Client: Which surface does the binder cover on this target, an 8-oxo-dGTP diphosphatase from a Magnetococcales bacterium?

The target sequence is: MNRPVVVVAAAWIEDDAGRTLLSQRRPGDSFGMHWEFPGGKLLADETPEAALIRELQEELGITVEDPQPWSFVSHGYETFHLLMLVFHCTRFTGLPEAREVHRFGWFDLEEMTRLEFPPADLPLLSRMIKEKKGSRLGGNDGGWSPGF

The starting binder is: MEEEEEDEEEEEEEREMIKQAADTVRTVSKTTSGEIAKRLIKILKRFPRSPLENFLEEILEQQ

Predicted complex (target, then binder):
Amino acid sequence: MNRPVVVVAAAWIEDDAGRTLLSQRRPGDSFGMHWEFPGGKLLADETPEAALIRELQEELGITVEDPQPWSFVSHGYETFHLLMLVFHCTRFTGLPEAREVHRFGWFDLEEMTRLEFPPADLPLLSRMIKEKKGSRLGGNDGGWSPGF
Amino acid sequence: MEEEEEDEEEEEEEREMIKQAADTVRTVSKTTSGEIAKRLIKILKRFPRSPLENFLEEILEQQ
């Protein structure tokens, strides 16, 4: 079954407190009112980084700096195949505004586990949880460390 | 044991990522133009997937 491939660039935007910026899809959209990693489709001949910078400016009014390739998701929906390219971003300028999204918010990891995400975004949450566990090997992250 | 379960969970997640990457490359190669497919493969090589590096390079060389 040959479905069209839709290529999307999305961002794991993290602040100094380790919270993630997420946006909520508008009620009329597919997966309306679900939370997601912000981003959008690549235009013809657009690099993923250019698409990400453009989409975040349009949707949230921020400019991310030096996005780093982090992960990707390949997900088959009934009518198309999604390839989502995800970049980790810890630097940006501007203050977020809900320009082309229903809402946005900053969430820590525990709060994120209580949000509804589209199916394609769930592997990103899982990987983020694993990386938070891994990063604790060299530091103290505020509470629930195993005994050693 | 609990430590063995965590290792198995990590190994299963890595295998799933490799499967997703391979399925994505195969799908892109079959359903998009050859130039677009080559471009996407080069983009995907920039993502941290050490176990998949040789696989992706072989696909790129076939293009």
């Amino acid at each position: 079954m040959n479905r069209p491939v839709v290529v999307v660039a999305a961002a794991w935007i993290e602040d100094d407190a380790g919270r993630t910026l997420l946006s909520q899809r508008r009620p009329g959209d597919s997966f309306g009112m679900h939370w997601e990693f912000p981003g959008g489709k690549l235009l013809a001949d657009e690099t993923p980084e250019a698409a990400l910078i453009r989409e975040l400016q349009e949707e949230l009014g921020i400019t991310v700096e030096d996005p780093q390739p982090w992960s990707f998701v390949s997900h088959g929906y009934e009518t198309f195949h999604l390839l989502m390219l995800v970049f980790h971003c810890t630097r940006f300028t501007g203050l977020p505004e809900a320009r082309e999204v229903h809402r946005f918010g900053w969430f820590d990891l525990e709060e994120m586990t209580r949000l509804e995400f589209p199916p394609a975004d769930l592997p990103l949450l899982s990987r983020m949880i694993k990386e938070k566990k891994g990063s604790r090997l060299g530091g103290n992250d505020g509470g629930w460390s195993p005994g050693f | 044991m609990e430590e063995e379960e965590e290792d198995e969970e990590e190994e299963e997640e890595e295998r799933e990522m490799i499967k997703q990457a391979a399925d994505t490359v195969r799908t892109v190669s079959k359903t998009t133009s050859g130039e677009i497919a080559k471009r996407l493969i080069k983009i995907l090589k920039r993502f941290p997937r050490s176990p998949l590096e040789n696989f992706l390079e072989e696909i790129l060389e076939q293009q």

Consultant: It covers a stretch of beta strands, including target V5, V7, P69 to S74, H81, L83 and L85 to F87, bordered by loops and helices. Every structure here is computed, and each change in binding is a prediction rather than a measurement. Mutations always refer to the binder, and each step is compared with the working design, the best so far.

Client: What does F47Y do, in the binder's second helix?

Consultant: The starting binder has no reliable placement, so F47 has no known partners. The mutation is predicted to impair binding. The placement stays uncertain, leaving no contacts to explain why.

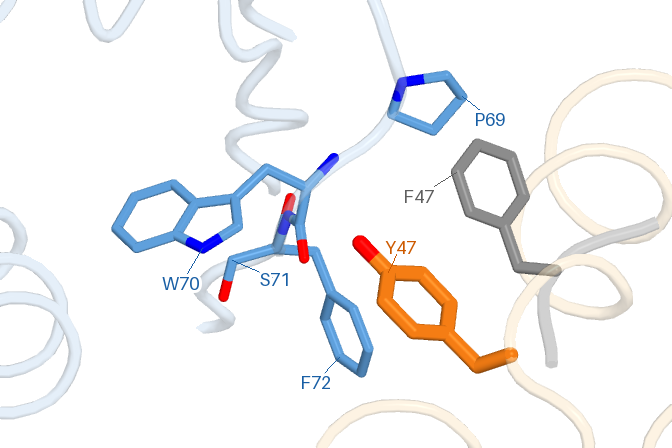
F47Y near target P69, W70, S71 and F72, with the old side chain gray, the new one orange and target residues blue. In every panel, a dashed line is a polar contact in that particular model; only those that persist from model to model count as bonds in the text.

Client: And F47H?

Consultant: From the same uncertain start, the modelled interaction gets weaker, and the binder again fails to settle. Both replacements are more polar than phenylalanine, which may be the drawback.

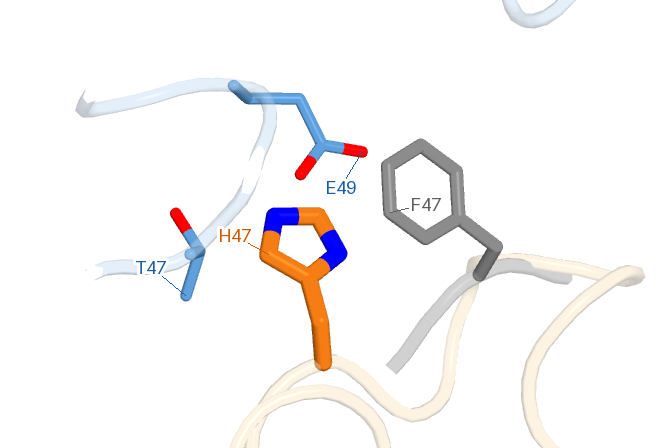
F47H with target T47 and E49.

Client: What about E9W, in the first helix?

Consultant: E9 has no defined contacts either. Predicted binding stays about level. The tryptophan rests against target K130, apparently to little benefit, so the starting binder remains the working design.

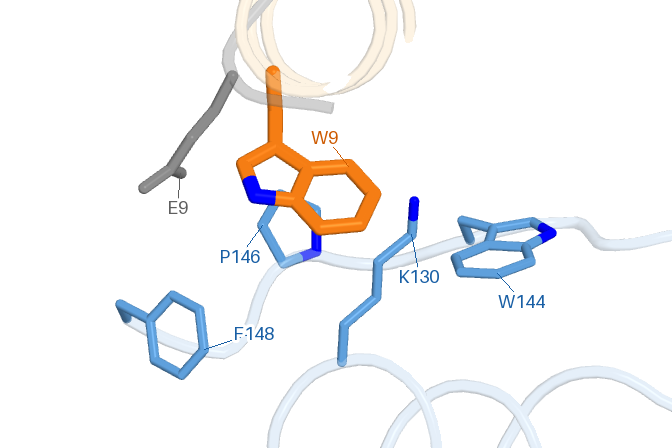
E9W with target K130, W144, P146 and F148.

Client: Suppose Q20L and T31N come together.

Consultant: Both lie in the first helix, with no established partners. The pair is predicted to improve binding and enters the working design. The binder now has a defined position: L20 leans on target F72, while N31 meets target N2 and R3 and hydrogen-bonds to the R3 backbone. A greasy contact and a polar anchor plausibly secure the helix, but this step cannot divide the credit.

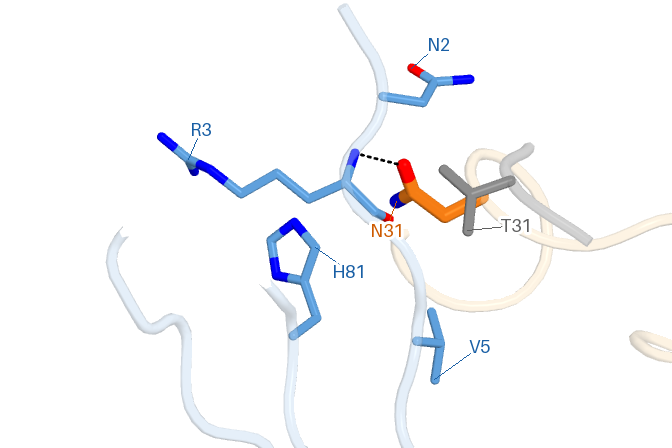
T31N with target N2, R3, V5 and H81.

Client: How does I43H fare?

Consultant: I43, in the second helix, sits against target P48 and L85. Histidine is predicted to be severely damaging, and the binder loses its defined position. This design may depend on that nonpolar contact.

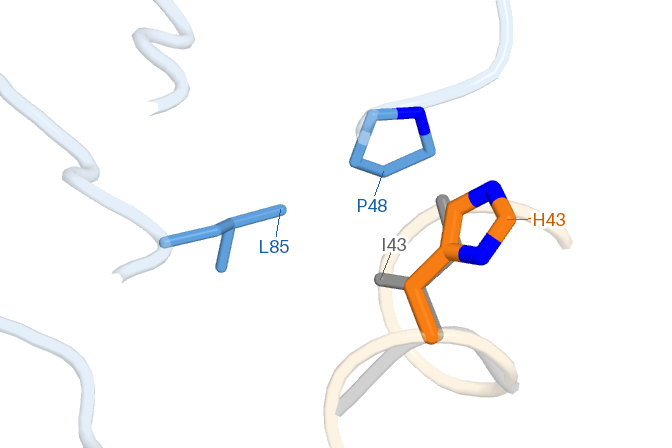
I43H with target P48 and L85.

Client: What happens with D23Y?

Consultant: D23, in the first helix, has no lasting contact with the target. The modelled interaction gets stronger, so Y23 stays. Its ring lies against target S74. Binder L20 also reaches target V73 and S74, and binder T24 trades packing against S74 for a hydrogen bond to it. The larger side chain probably helps seat the helix along this strand.

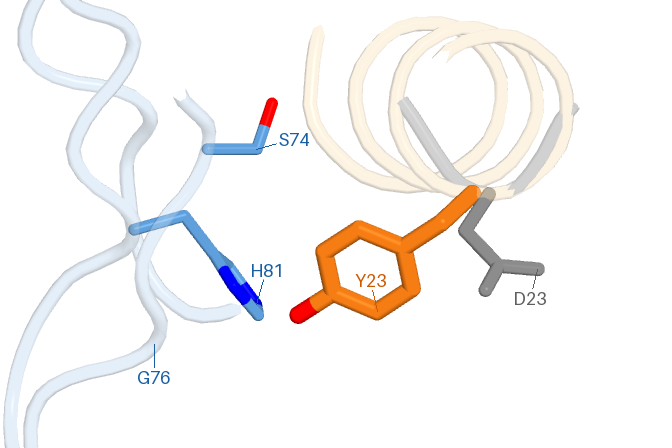
D23Y with target S74, G76 and H81.

Client: Does T27I change anything?

Consultant: T27, a turn further along, touches target H81. Isoleucine is predicted to be tolerated, without a clear gain, and is not kept. It still meets H81. Binder E13 gains a salt bridge to target K130 and binder I43 engages target L85, while binder L20 loses target V73.

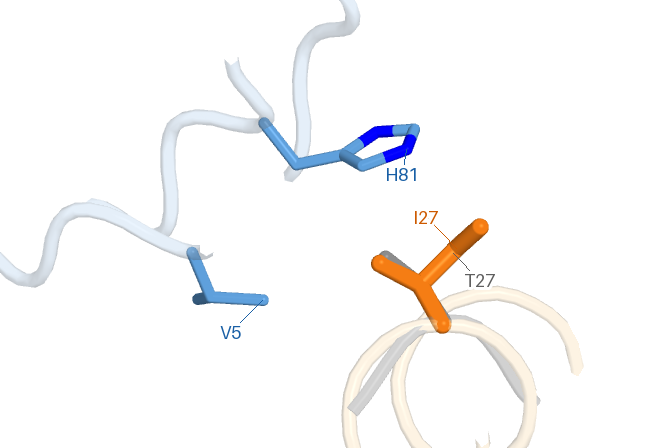
T27I with target V5 and H81.

Client: And T27V, which is smaller?

Consultant: It replaces the same threonine beside target H81, and predicted binding is essentially unchanged, so T27 stays. Valine keeps that contact, while binder L20 again loses target V73. The threonine hydroxyl seems dispensable.

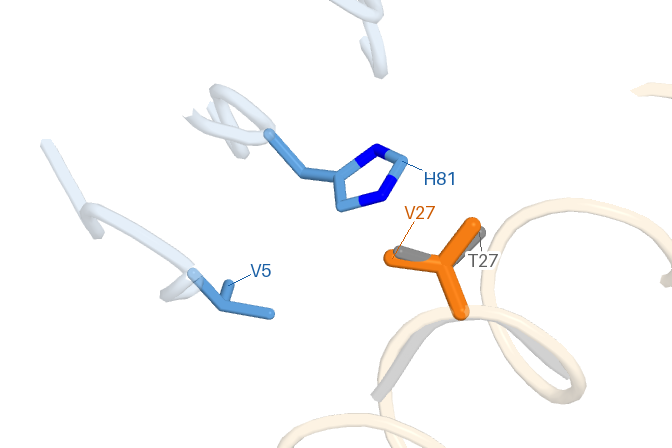
T27V with target V5 and H81.

Client: What about S33G, in the loop between the helices?

Consultant: S33 makes no steady contact with the target. Glycine is expected to hurt badly, and the binder can no longer be placed reliably. Contacts don't explain this; extra flexibility may loosen the turn that aligns the helices.

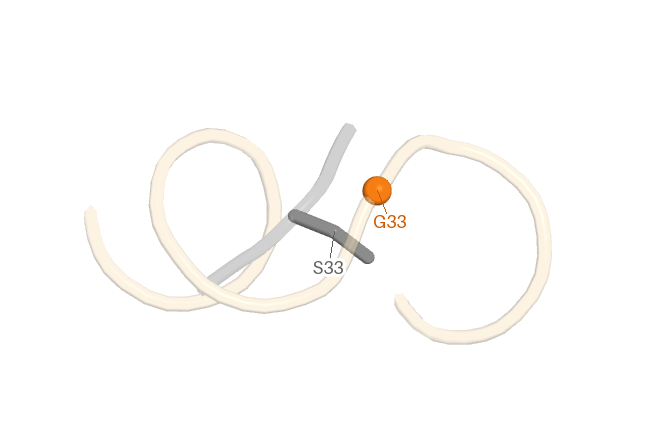
S33G, with no target residue close enough to draw.

Client: How do L20I and F47L do together?

Consultant: L20 touches target F72, V73 and S74, while F47 nestles among target P69, W70, S71, F72, L85 and F87. The modelled interaction gets far weaker, and no clear arrangement survives. Both replacements are hydrophobic, so shape probably matters: isoleucine branches closer to the backbone, and leucine lacks the broad ring. Either could be responsible.

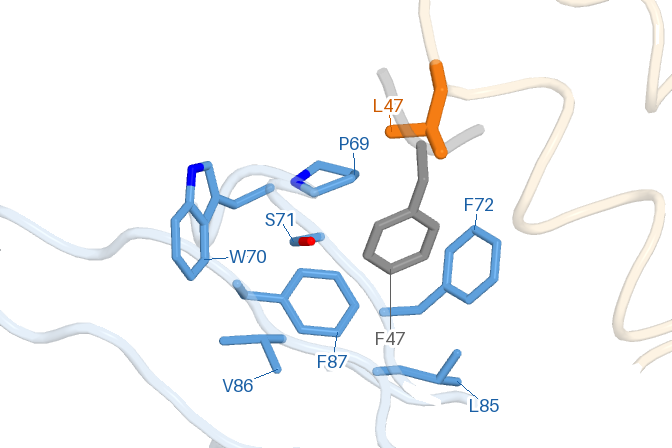
F47L with target P69, W70, S71, F72, L85, V86 and F87.

Client: And E9D with L44R?

Consultant: E9 only grazes target K130, and L44, in the second helix, rests on target F72. Together they are predicted to weaken binding greatly, leaving the placement uncertain. A charge forced into a hydrophobic contact makes L44R the likelier cause, though it is not tried alone.

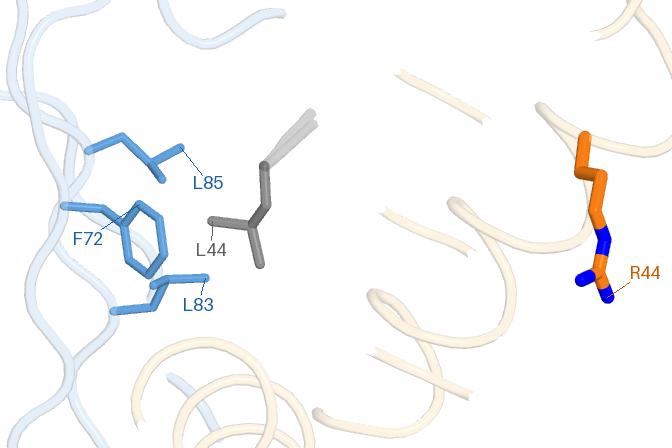
L44R with target F72, L83 and L85.

Client: What does N31S do?

Consultant: N31 fits against target N2 and R3 and hydrogen-bonds to the R3 backbone. Serine is predicted to impair binding sharply. It keeps the hydrogen bond but loses the packing, and a new contact between binder T24 and target S74 does not compensate. Asparagine's extra reach seems to count here.

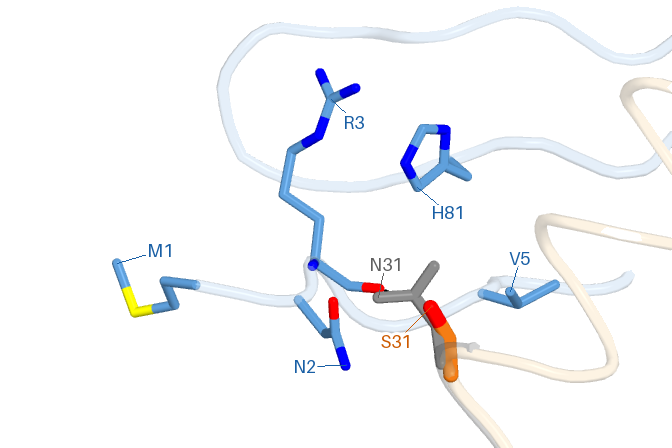
N31S with target M1, N2, R3, V5 and H81.

Client: What about K30R plus L40N?

Consultant: K30, in the first helix, brushes target N2; L40, in the second, covers target V7. This combination is predicted to be highly damaging, and the binder finds no dependable position. A polar amide would suit valine poorly, but the two effects cannot be separated.

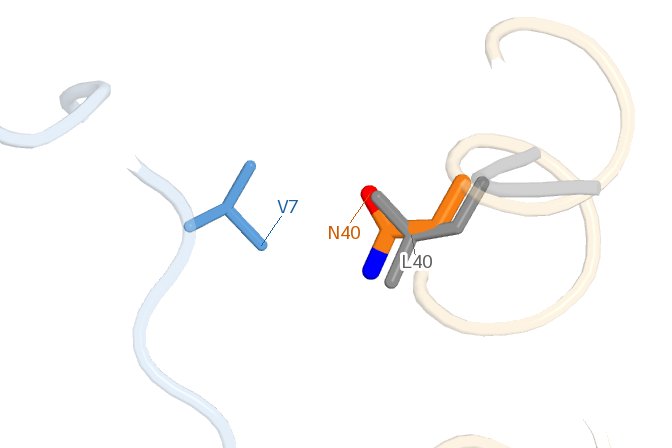
L40N with target V7.

Client: And K30R with F47N?

Consultant: K30 has that light touch on target N2, and F47 fills the patch around target W70, F72, L85 and F87. Again the modelled interaction gets much weaker and the placement dissolves. Losing the ring is a plausible cause, consistent with the other changes at 47, although K30R is not cleared.

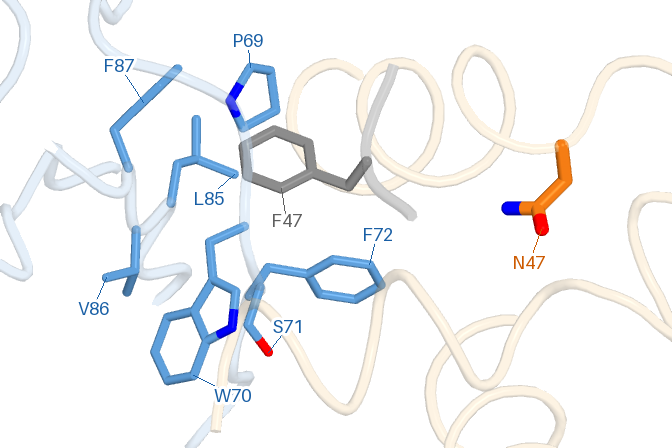
F47N with target P69, W70, S71, F72, L85, V86 and F87.

Client: How about E9S?

Consultant: E9 has only its faint contact with target K130. Serine is predicted to be tolerated, with no real change, and is not adopted. It holds no steady contact, suggesting that this position contributes little.

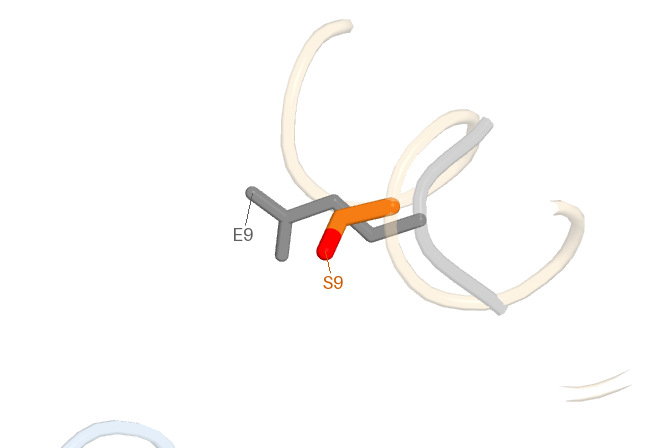
E9S, with no target residue close enough to draw.

Client: What does P48L do, just past the second helix?

Consultant: Binder P48 lies against target P69 and W70. Leucine is predicted to be advantageous and joins the working design. It only skims target F72, but binder M17 gains target F72, binder Y23 gains target H81, and binder V28 gains target V5. Meanwhile binder L20 loses target V73 and binder T24 loses target F72. Removing the rigid proline may let the binder settle differently.

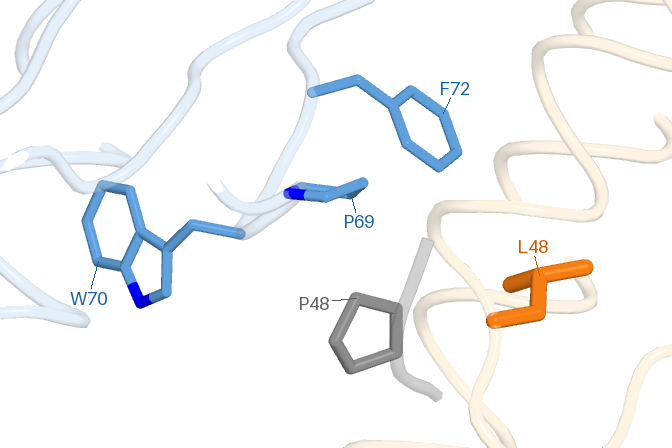
Binder P48L with target P69, W70 and F72.

Client: What does I43H do in this background?

Consultant: I43 still touches target P48 and L85. This time predicted binding hardly moves, and the working design keeps isoleucine. Histidine retains target P48 but lets go of L85. Perhaps the contacts gained since the earlier attempt make the binder less reliant on this position.

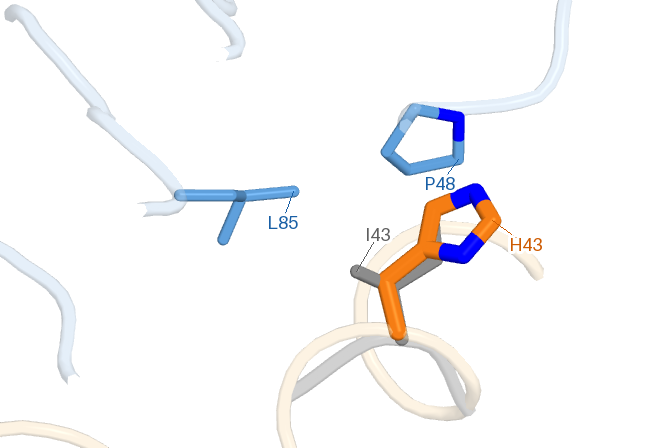
I43H with target P48 and L85.

Client: And T27V in this background?

Consultant: T27 remains beside target H81. Valine is now predicted to strengthen binding and is carried forward. Its partner is still H81, so the contacts don't explain the difference. With binder Y23 and V28 engaged nearby, a methyl may now suit the spot better than a hydroxyl.

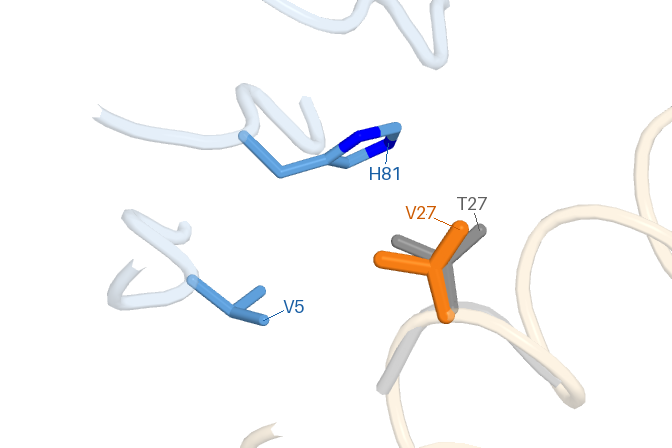
T27V with target V5 and H81.

Client: What about P51A?

Consultant: P51 sits in a loop and has no stable contact with the target. The mutation is expected to hurt, so proline stays. Alanine makes no steady contact either. Binder Y23 regains target S74, but binder V28, R46 and F47 lose target V5, P69 and W70, respectively. This proline may hold the neighbouring segment in shape.

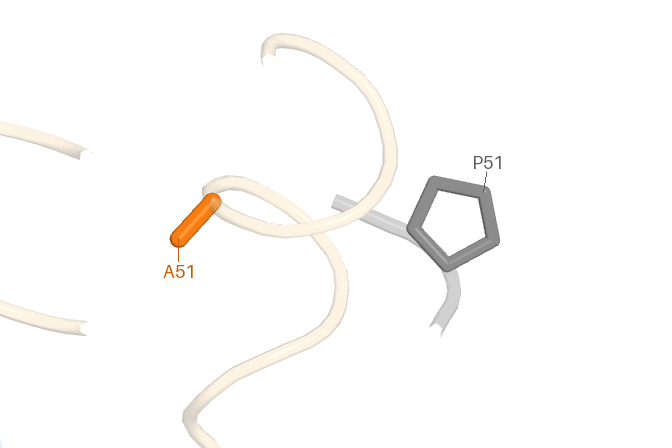
P51A, with no target residue close enough to draw.

Client: Which design comes out best overall?

Consultant: The one carrying Q20L, D23Y, T27V, T31N and P48L. It is predicted to bind far better than the start, with a confidently modelled interface.

Its sequence is: MEEEEEDEEEEEEEREMIKLAAYTVRVVSKNTSGEIAKRLIKILKRFLRSPLENFLEEILEQQ

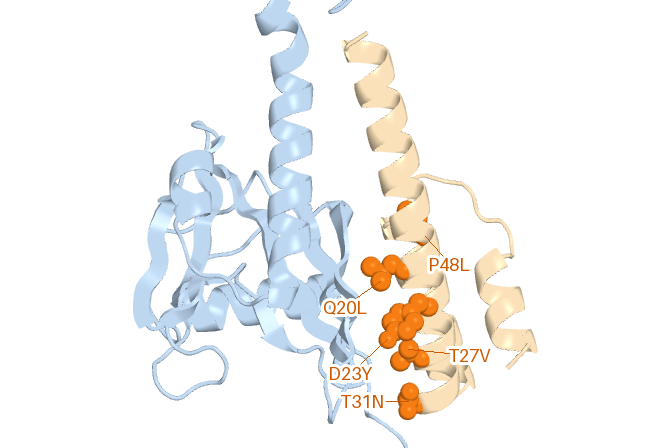
The final complex, with the target pale blue, the binder pale orange and side chains that differ from the start as orange spheres.

Client: So what does this target want from a binder?

Consultant: The predictions favor hydrophobic cover for its strands. Binder F47 has the broadest contact, spanning target P69 to F72 and L85 to F87, and no replacement tried matches phenylalanine. Binder M17, L20 and L44 surround target F72, binder L40 covers target V7, and binder I43 meets target P48 and L85. Target H81 takes an aromatic ring at binder 23 and a small nonpolar side chain at 27. Leucine is favored over proline at binder 48.

Polar contacts mark the edges: binder N31 hydrogen-bonds to the target R3 backbone and binder T24 to target S74. Binder E13, R39 and R46 form salt bridges with target R127, D45 and E49, respectively, though their value is untested.

The predictions argue against shortening N31 to serine, or putting glycine at binder 33 or alanine at 51. They also disfavor polar or charged side chains at 40 and 44, though that evidence comes from paired mutations. Positions 27 and 43 need judging in context, since the same mutation can fare differently once the rest of the binder changes.